How can a small protein grip a surface where exposed backbone, hydrophobic side chains and charges of both signs lie close together? Polar groups that give up water need new partners, while nonpolar ones need a snug cover. This is the problem posed by a site on the head decoration protein, the target here for a 76-residue minibinder. The structures and binding effects described, however plausible, are computed rather than measured.

Target sequence: MADSKFFTTQRKPNIIAGEYSTVFHTLAEASSAVYPQGTVLVMDETTGKLKVFSSDTAAKANYDLYILLEDEVTADKDKKVSVITRGTINAGALVLNKSTDKLTTAVNGCQIEGWLRNKFELIHFENRDNIIK

Starting binder sequence: GIKERIRRVLRHPDLRNPRKRRLLEDALRRADDEILDLQVYSATRDRGGPKRPVVQVYRFDRRRGKFRLLFAFIID

Computed backbone of the complex, before any changes:
Amino acid sequence: MADSKFFTTQRKPNIIAGEYSTVFHTLAEASSAVYPQGTVLVMDETTGKLKVFSSDTAAKANYDLYILLEDEVTADKDKKVSVITRGTINAGALVLNKSTDKLTTAVNGCQIEGWLRNKFELIHFENRDNIIK
Amino acid sequence: GIKERIRRVLRHPDLRNPRKRRLLEDALRRADDEILDLQVYSATRDRGGPKRPVVQVYRFDRRRGKFRLLFAFIID
């Protein structure tokens, strides 16, 4: 039987790296901003809606963070979206909305990565493993 | 092909979790009628920590014309 080894698509590793849980939450309208999968979001307890999390987010003692699971969302109105609430996450697929932010950027005295670790196990993908060659 | 790649992961000596094995066995059966893709990546939990292989398995969604993740796990 012919081997179709060239059908394999080159792709970036997925945001999901293990077990995970999802919920639906309302993402607040944000002037038609476009958010790709992996965007880090924070719950605004005052409104009950998600908004973008960044180094510009108001200082708080804690942040209830979520990760956008939808392929892409345009925030041209309030939208119910699927988000990851807990799980094992490929850190390299996370999207930080502010272009100068990194996972090591401090927000209210703790790195973004540190805030994420309250709910998520972050793992760092490296090279493709050839164990299946 | 894809079936042999799934079988190679099933033979990995560190894959002991029976639920994870059942996911791959199901994928092996589904490969007869579905287009699947399997990728394995070296990954660490902490920067500089021990490397662990992570499996990501996709199914081609014909309606959307793209691969969508079926499951993922750390081999253990």
């Amino acid at each position: 039987m012919a081997d179709s080894k060239f059908f394999t698509t080159q792709r970036k590793p997925n945001i999901i790296a293990g077990e995970y849980s999802t919920v639906f939450h309302t993402l607040a309208e944000a002037s038609s901003a476009v958010y790709p999968q992996g965007t880090v979001l924070v719950m605004d307890e005052t409104t009950g809606k998600l908004k973008v999390f960044s180094s510009d987010t108001a200082a708080k003692a804690n942040y209830d963070l979520y990760i956008l699971l939808e392929d892409e969302v345009t925030a041209d109105k309030d939208k119910k979206v699927s988000v990851i609430t807990r799980g094992t996450i490929n850190a390299g697929a996370l999207v930080l909305n502010k272009s100068t932010d990194k996972l090591t950027t401090a927000v209210n005295g703790c790195q973004i990565e540190g805030w994420l670790r309250n709910k998520f196990e972050l793992i760092h993908f490296e090279n493709r493993d050839n164990i299946i060659k | 092909g894809i079936k042999e790649r799934i079988r190679r992961v099933l033979r990995h000596p560190d894959l002991r979790n029976p639920r994870k094995r059942r996911l791959l066995e199901d994928a092996l059966r589904r490969a007869d009628d579905e287009i699947l893709d399997l990728q394995v990546y070296s990954a660490t939990r902490d920067r500089g920590g021990p490397k662990r292989p992570v499996v990501q398995v996709y199914r081609f969604d014909r309606r959307r014309g793209k691969f969508r993740l079926l499951f993922a796990f750390i081999i253990d």

Each variant makes one mutation in the template, the best binder so far, beginning with the starting sequence. A mutation is carried forward only if it brings a predicted gain.

## R5Q

What does R5Q, which removes a charge from the binder's first helix, do?

Result: Predicted binding is about the same. Glutamine lies against target I132 as arginine does, suggesting that this contact needs no charge. A hydrogen bond from binder Y41 to the backbone of target R11 disappears without evident cost.

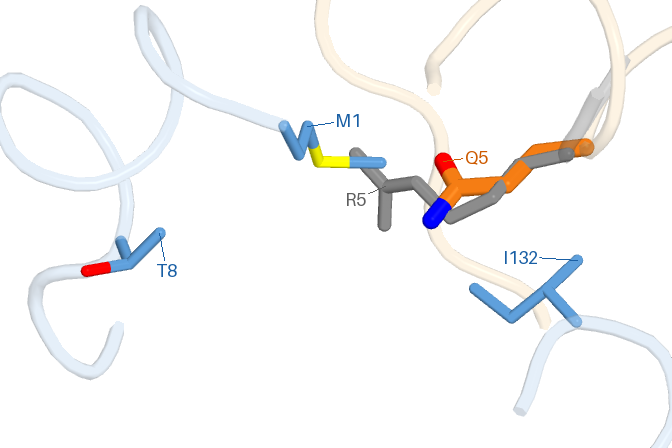
R5Q, with the old side chain in gray, the new one in orange, and target M1, T8 and I132 in blue. Throughout, dashed lines are the polar contacts of just the one model drawn; the discussion ignores those that don't recur across predictions.

## S42T

Does the methyl group that S42T adds to the first strand matter?

Result: The prediction hardly moves. Both residues form backbone hydrogen bonds with the backbone of target E126 and N127, a pairing that does not involve the side chain.

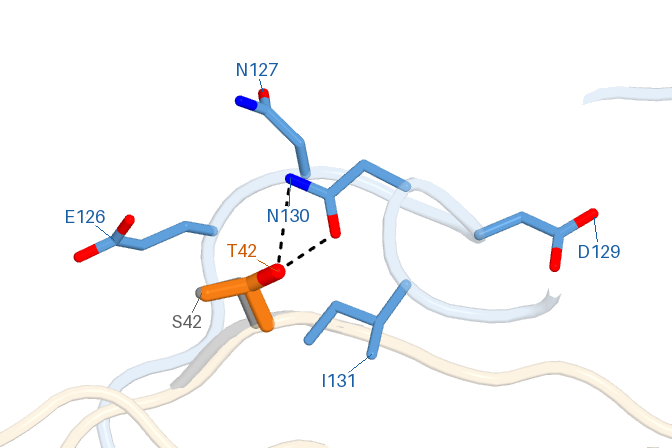
S42T with target E126, N127, D129, N130 and I131.

## L69Y

How does the third strand take to an aromatic ring, in L69Y?

Result: There is a predicted loss. Tyrosine keeps leucine's contacts with target N14 and I16 and also reaches target Y20. The contacts alone do not explain the loss, though the larger ring may fit less comfortably.

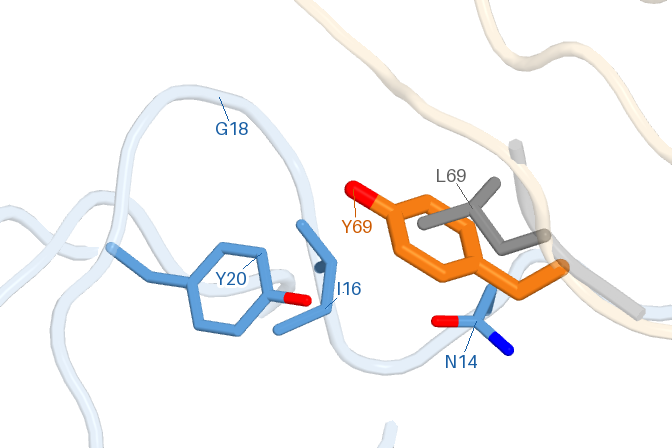
L69Y with target N14, I16, G18 and Y20.

## Q56F

What follows when Q56F trades an amide for a ring in the second strand?

Result: A large loss is predicted. Glutamine rests against target P13, N14 and F125 and hydrogen-bonds to the backbone of target N14 and I16. With phenylalanine, the binder cannot be placed reliably, probably because the ring cannot satisfy those backbone groups.

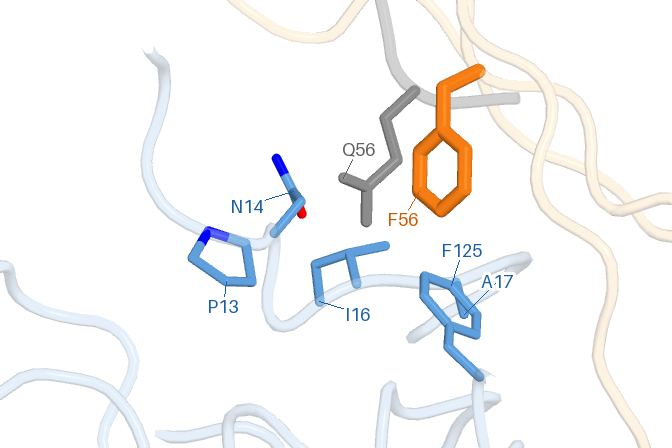
Q56F among target P13, N14, I16, A17 and F125.

## R19K

Does swapping one basic residue for another, R19K in the second helix, make a difference?

Result: Modelled binding stays level. Arginine only grazes target E19, whereas lysine forms a salt bridge with it. Competition from water may leave this ion pair worth little.

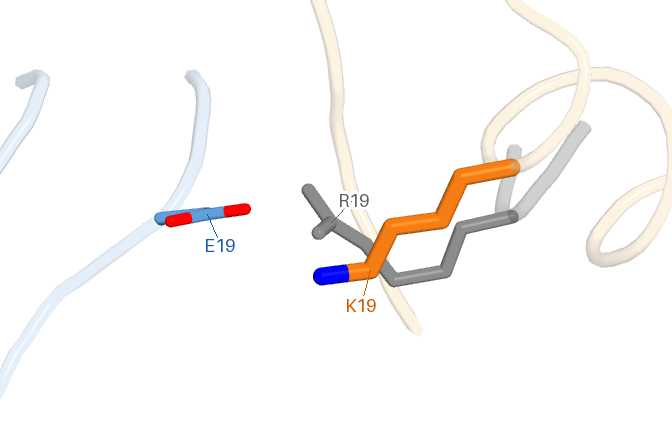
R19K beside target E19.

## S42Q

What comes of S42Q, a longer polar side chain on the first strand?

Result: No real change is predicted. Glutamine preserves the backbone pairing with target E126 and N127, and also touches and hydrogen-bonds to target D129. The cost of ordering a flexible side chain may offset the added bond.

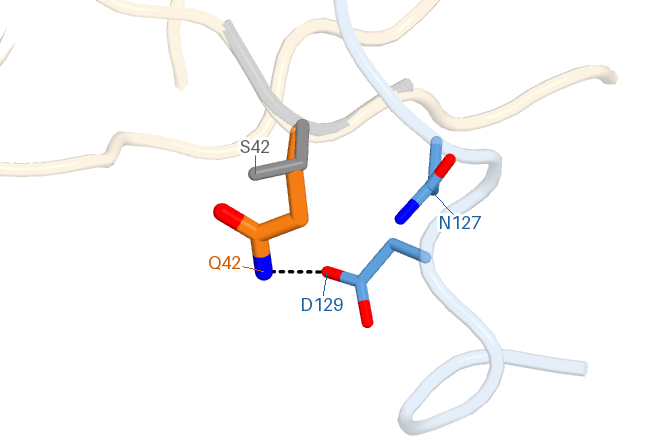
S42Q with target N127 and D129.

## R45I

How does R45I, in the loop after the first strand, fare?

Result: It brings a large predicted loss. Arginine forms a salt bridge with target E121 and lies along target E121 and I123, while its backbone hydrogen-bonds to target R117. The variant has no dependable binding position. Short, branched and uncharged, isoleucine presumably cannot replace arginine's combination of reach and charge.

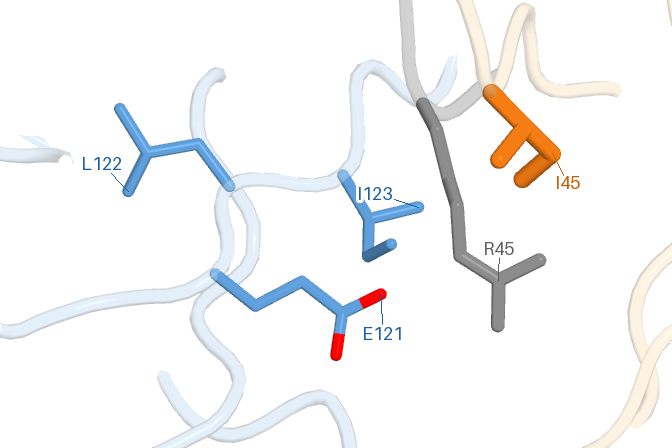
R45I with target E121, L122 and I123.

## R8A

What if R8A trims a long side chain from the first helix?

Result: Predicted binding holds steady. Arginine's hydrogen bond to the backbone of target I132 goes, and alanine merely brushes target I131. Binder Y41 also loses its bond to the backbone of target R11, so neither bond appears essential.

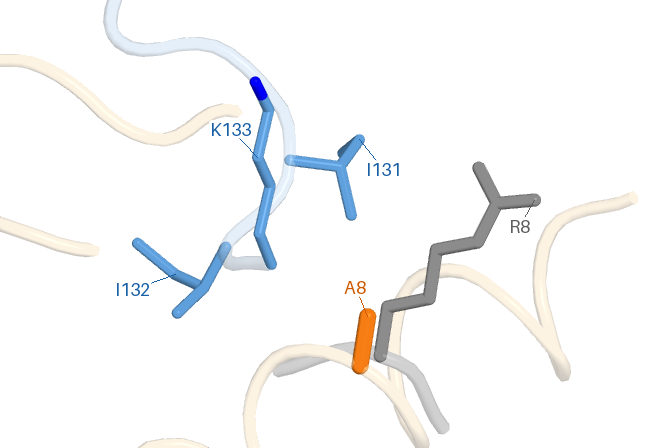
R8A near target I131, I132 and K133.

## D37K

What is the effect of D37K, a charge reversal on the first strand?

Result: The predicted loss is large. Aspartate makes a salt bridge with target R11, and with lysine no convincing complex emerges. The likely cause is that attraction gives way to repulsion between positive side chains.

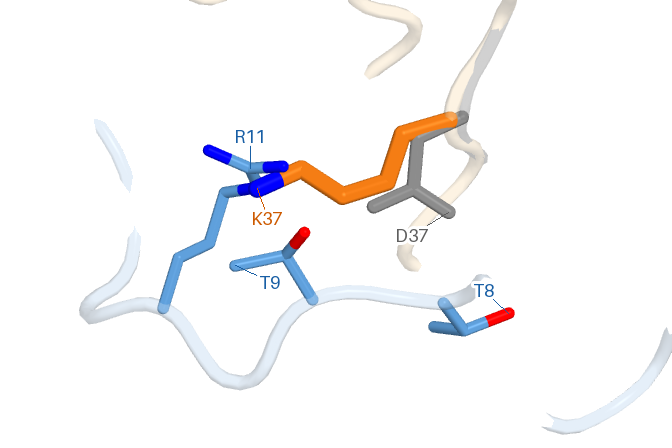
D37K laid onto the template's pose, with target T8, T9 and R11.

## L38N

How does the binder respond to L38N, which puts an amide on the first strand?

Result: It suffers a large predicted loss. Leucine makes hydrophobic contact with target I132, whereas the asparagine variant's placement is uncertain. Asparagine is a poor strand former and may disturb the local backbone.

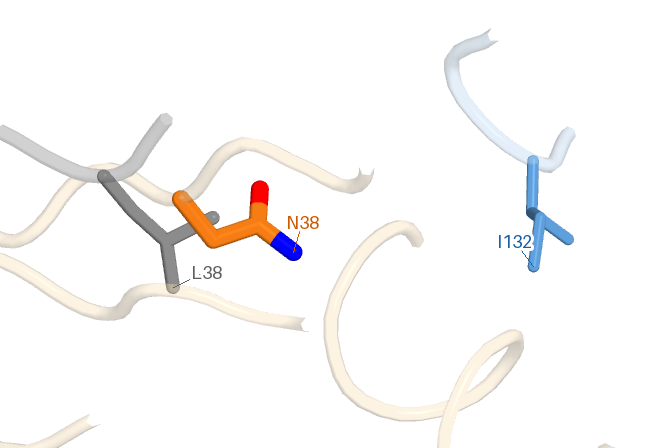
L38N beside target I132.

## L38S

What about L38S, with a small hydroxyl side chain at that position?

Result: This variant is predicted to bind about as well as the template. Serine makes no lasting target contact, and binder R45 stops packing against target E121. Leucine's contact with target I132 thus seems dispensable, and the loss with L38N probably reflects something particular to asparagine that the contacts do not reveal.

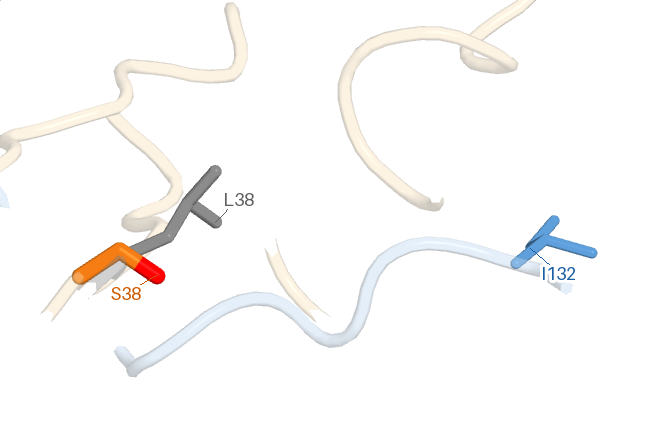
L38S beside target I132.

## Y41Q

What happens when Y41Q replaces a ring with an amide in the first strand?

Result: The outcome is a large predicted loss. Tyrosine nestles against target P13, F125 and R128 and hydrogen-bonds to the backbone of target R11. Glutamine leaves the binder without a well-defined position. Since other variants shed that hydrogen bond harmlessly, the ring's broad packing surface is probably what counts.

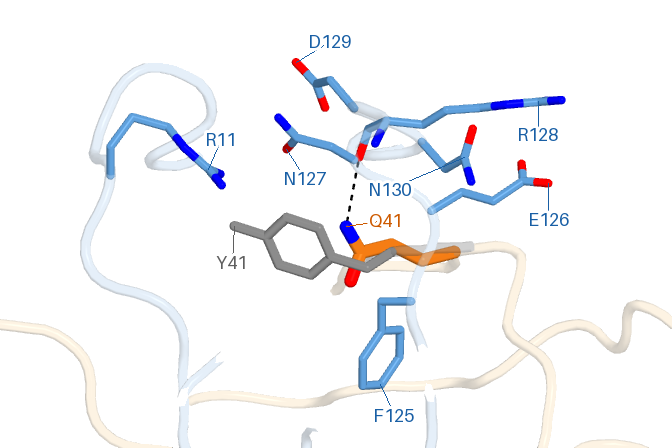
Y41Q with target R11 and the stretch from F125 to N130.

## P53L

Does P53L, which replaces a proline in the second strand, alter binding?

Result: It gives a predicted gain and becomes the template. Proline scarcely reaches target D129, while leucine settles against it. Binder S42 gains a hydrogen bond to the backbone of target N127, although binder Y41 loses its bond to target R11 and binder R45 its packing against target E121. Closer packing may explain the gain, as may a more regular strand once the backbone NH that proline lacks is supplied.

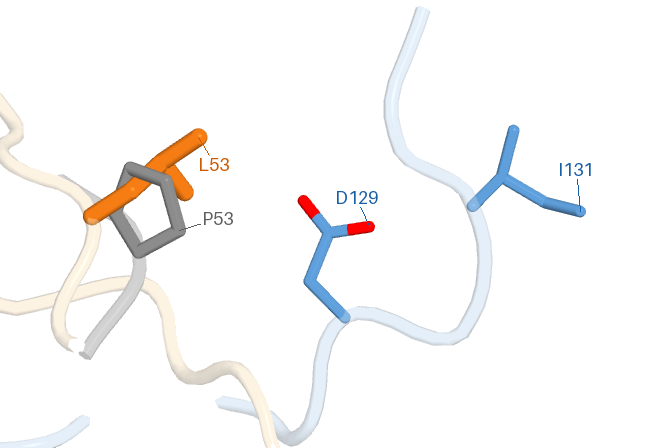
P53L with target D129 and I131.

## Q39D

What does an acid on the first strand, Q39D, do in the P53L template?

Result: A gain is predicted, and the template now carries P53L/Q39D. Glutamine simply leans on target R128, whereas aspartate forms salt bridges with both R11 and R128 of the target. Packing against target R11 also passes from binder F67 to binder D37. A carboxylate appears well suited to this positively charged patch.

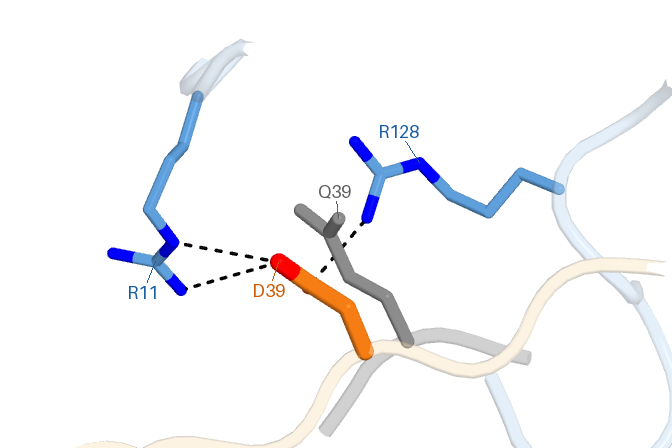
Q39D with target R11 and R128.

## I74R

How does I74R, which adds a charge to the third strand, turn out?

Result: It leads to a large predicted loss. Isoleucine covers target I123, while arginine instead forms a salt bridge with target E121. Binder R45 also loses contact with target I123, though binder R8 regains its bond to the backbone of target I132. The new polar contacts apparently cannot repay the lost hydrophobic packing.

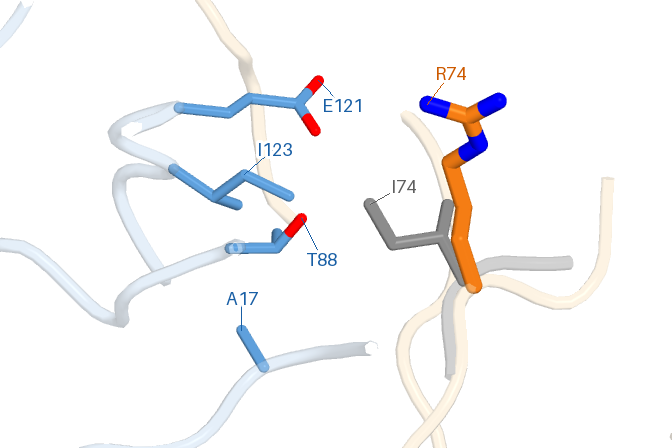
I74R with target A17, T88, E121 and I123.

## V54N

What if V54N makes the second strand more polar?

Result: Predicted binding shows a large loss. Valine sits against target A17 and F125. Asparagine still touches the latter but trades packing on target A17 for a hydrogen bond to its backbone. Binder Y41 recovers its bond to target R11, but binder D37 and Q56 lose packing against target R11 and F125, respectively, and binder S42 loses its added bond to target N127. An amide in this nonpolar spot seems to unsettle the wider interface.

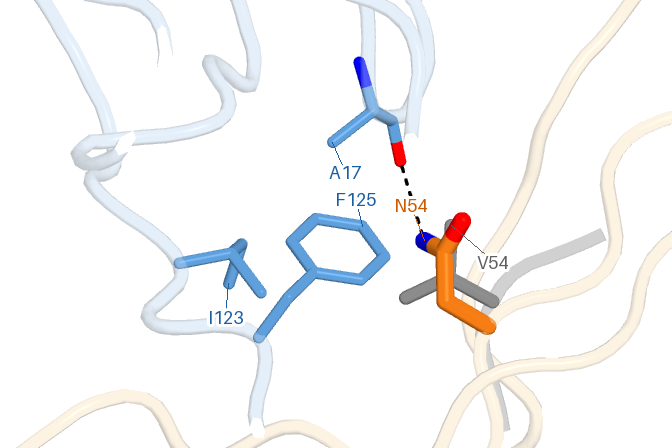
V54N with target A17, I123 and F125.

## R8M

Does a flexible nonpolar residue in the first helix, R8M, shift the balance?

Result: Expected binding is essentially unchanged. In this template, arginine only skims target I131, I132 and K133. Methionine makes firmer contact with target I132, perhaps too near the edge of the site to matter.

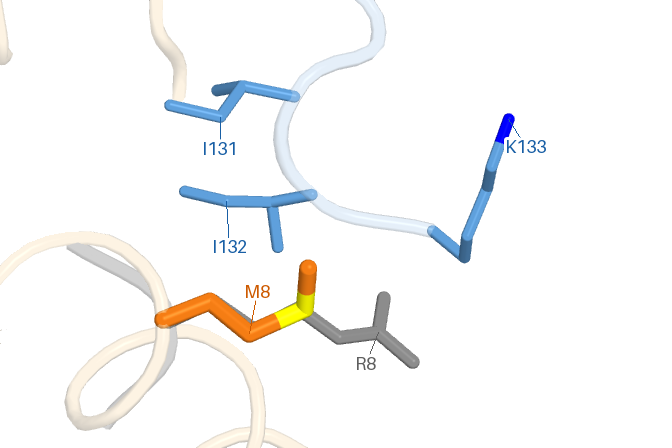
R8M near target I131, I132 and K133.

## R8I

How does a branched side chain there, R8I, compare?

Result: Neither gain nor loss is predicted. Isoleucine turns arginine's glancing contacts into packing against target I131 and I132. With alanine and methionine also tolerated, this position seems to contribute little.

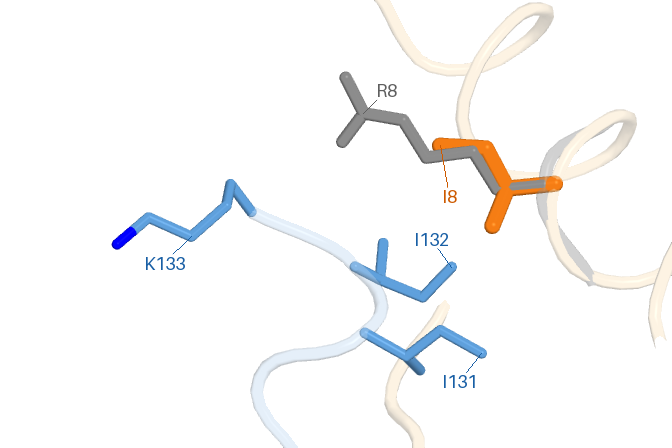
R8I near target I131, I132 and K133.

## G48D

What does G48D do in the loop between the first and second strands?

Result: The prediction stays much as it is. Neither glycine nor aspartate has a persistent contact with the target, so the new charge presumably faces water.

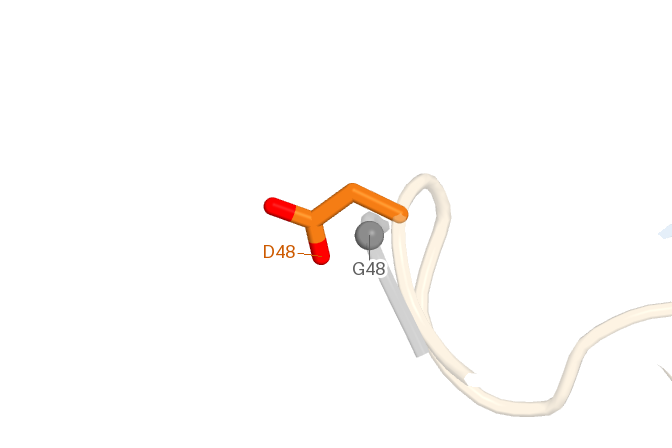
G48D, with no target residue close enough to be drawn.

## The best design

The best design carries P53L/Q39D. It shows a large predicted gain over the start, and its interface is modelled with confidence.

Final binder sequence: GIKERIRRVLRHPDLRNPRKRRLLEDALRRADDEILDLDVYSATRDRGGPKRLVVQVYRFDRRRGKFRLLFAFIID

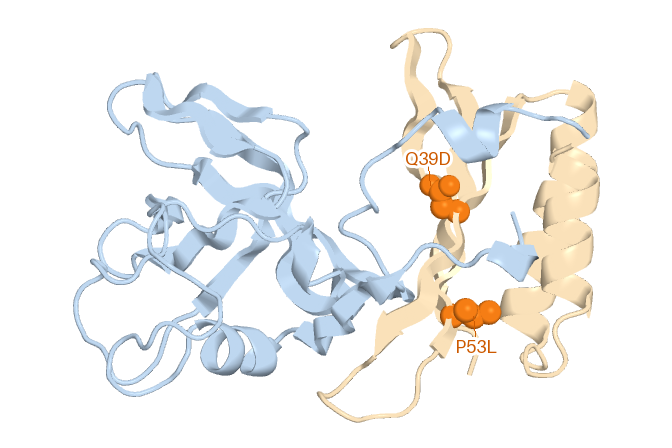
The whole final complex, with the target in pale blue, the binder in pale orange and the side chains of P53L/Q39D as orange spheres.

## What does this target want from a binder?

The predictions favor a strand that pairs with the target's backbone, as binder V40, S42 and T44 do along target H124 to D129. Around it they favor matched charges: acids at binder positions 37 and 39 for the patch formed by target R11 and R128, and a long basic side chain at binder position 45 for target E121.

They also favor an aromatic ring at binder position 41 and a compact hydrophobic residue at 54, both against target F125, with a hydrophobic residue at 74 covering target I123. Binder Q56 supplies an amide for the target's exposed backbone, and leucine is preferred to proline at binder position 53. Binder positions 5, 8, 19, 42 and 48 tolerate the mutations tried.

In the binder, the predictions argue against a positive charge at 37 or 74, an amide at 41 or 54, phenylalanine at 56, isoleucine at 45 and tyrosine at 69. Asparagine at 38 is disfavored too, although serine is tolerated. They give no support to buying a new hydrogen bond or salt bridge at the expense of hydrophobic packing on target A17 or I123.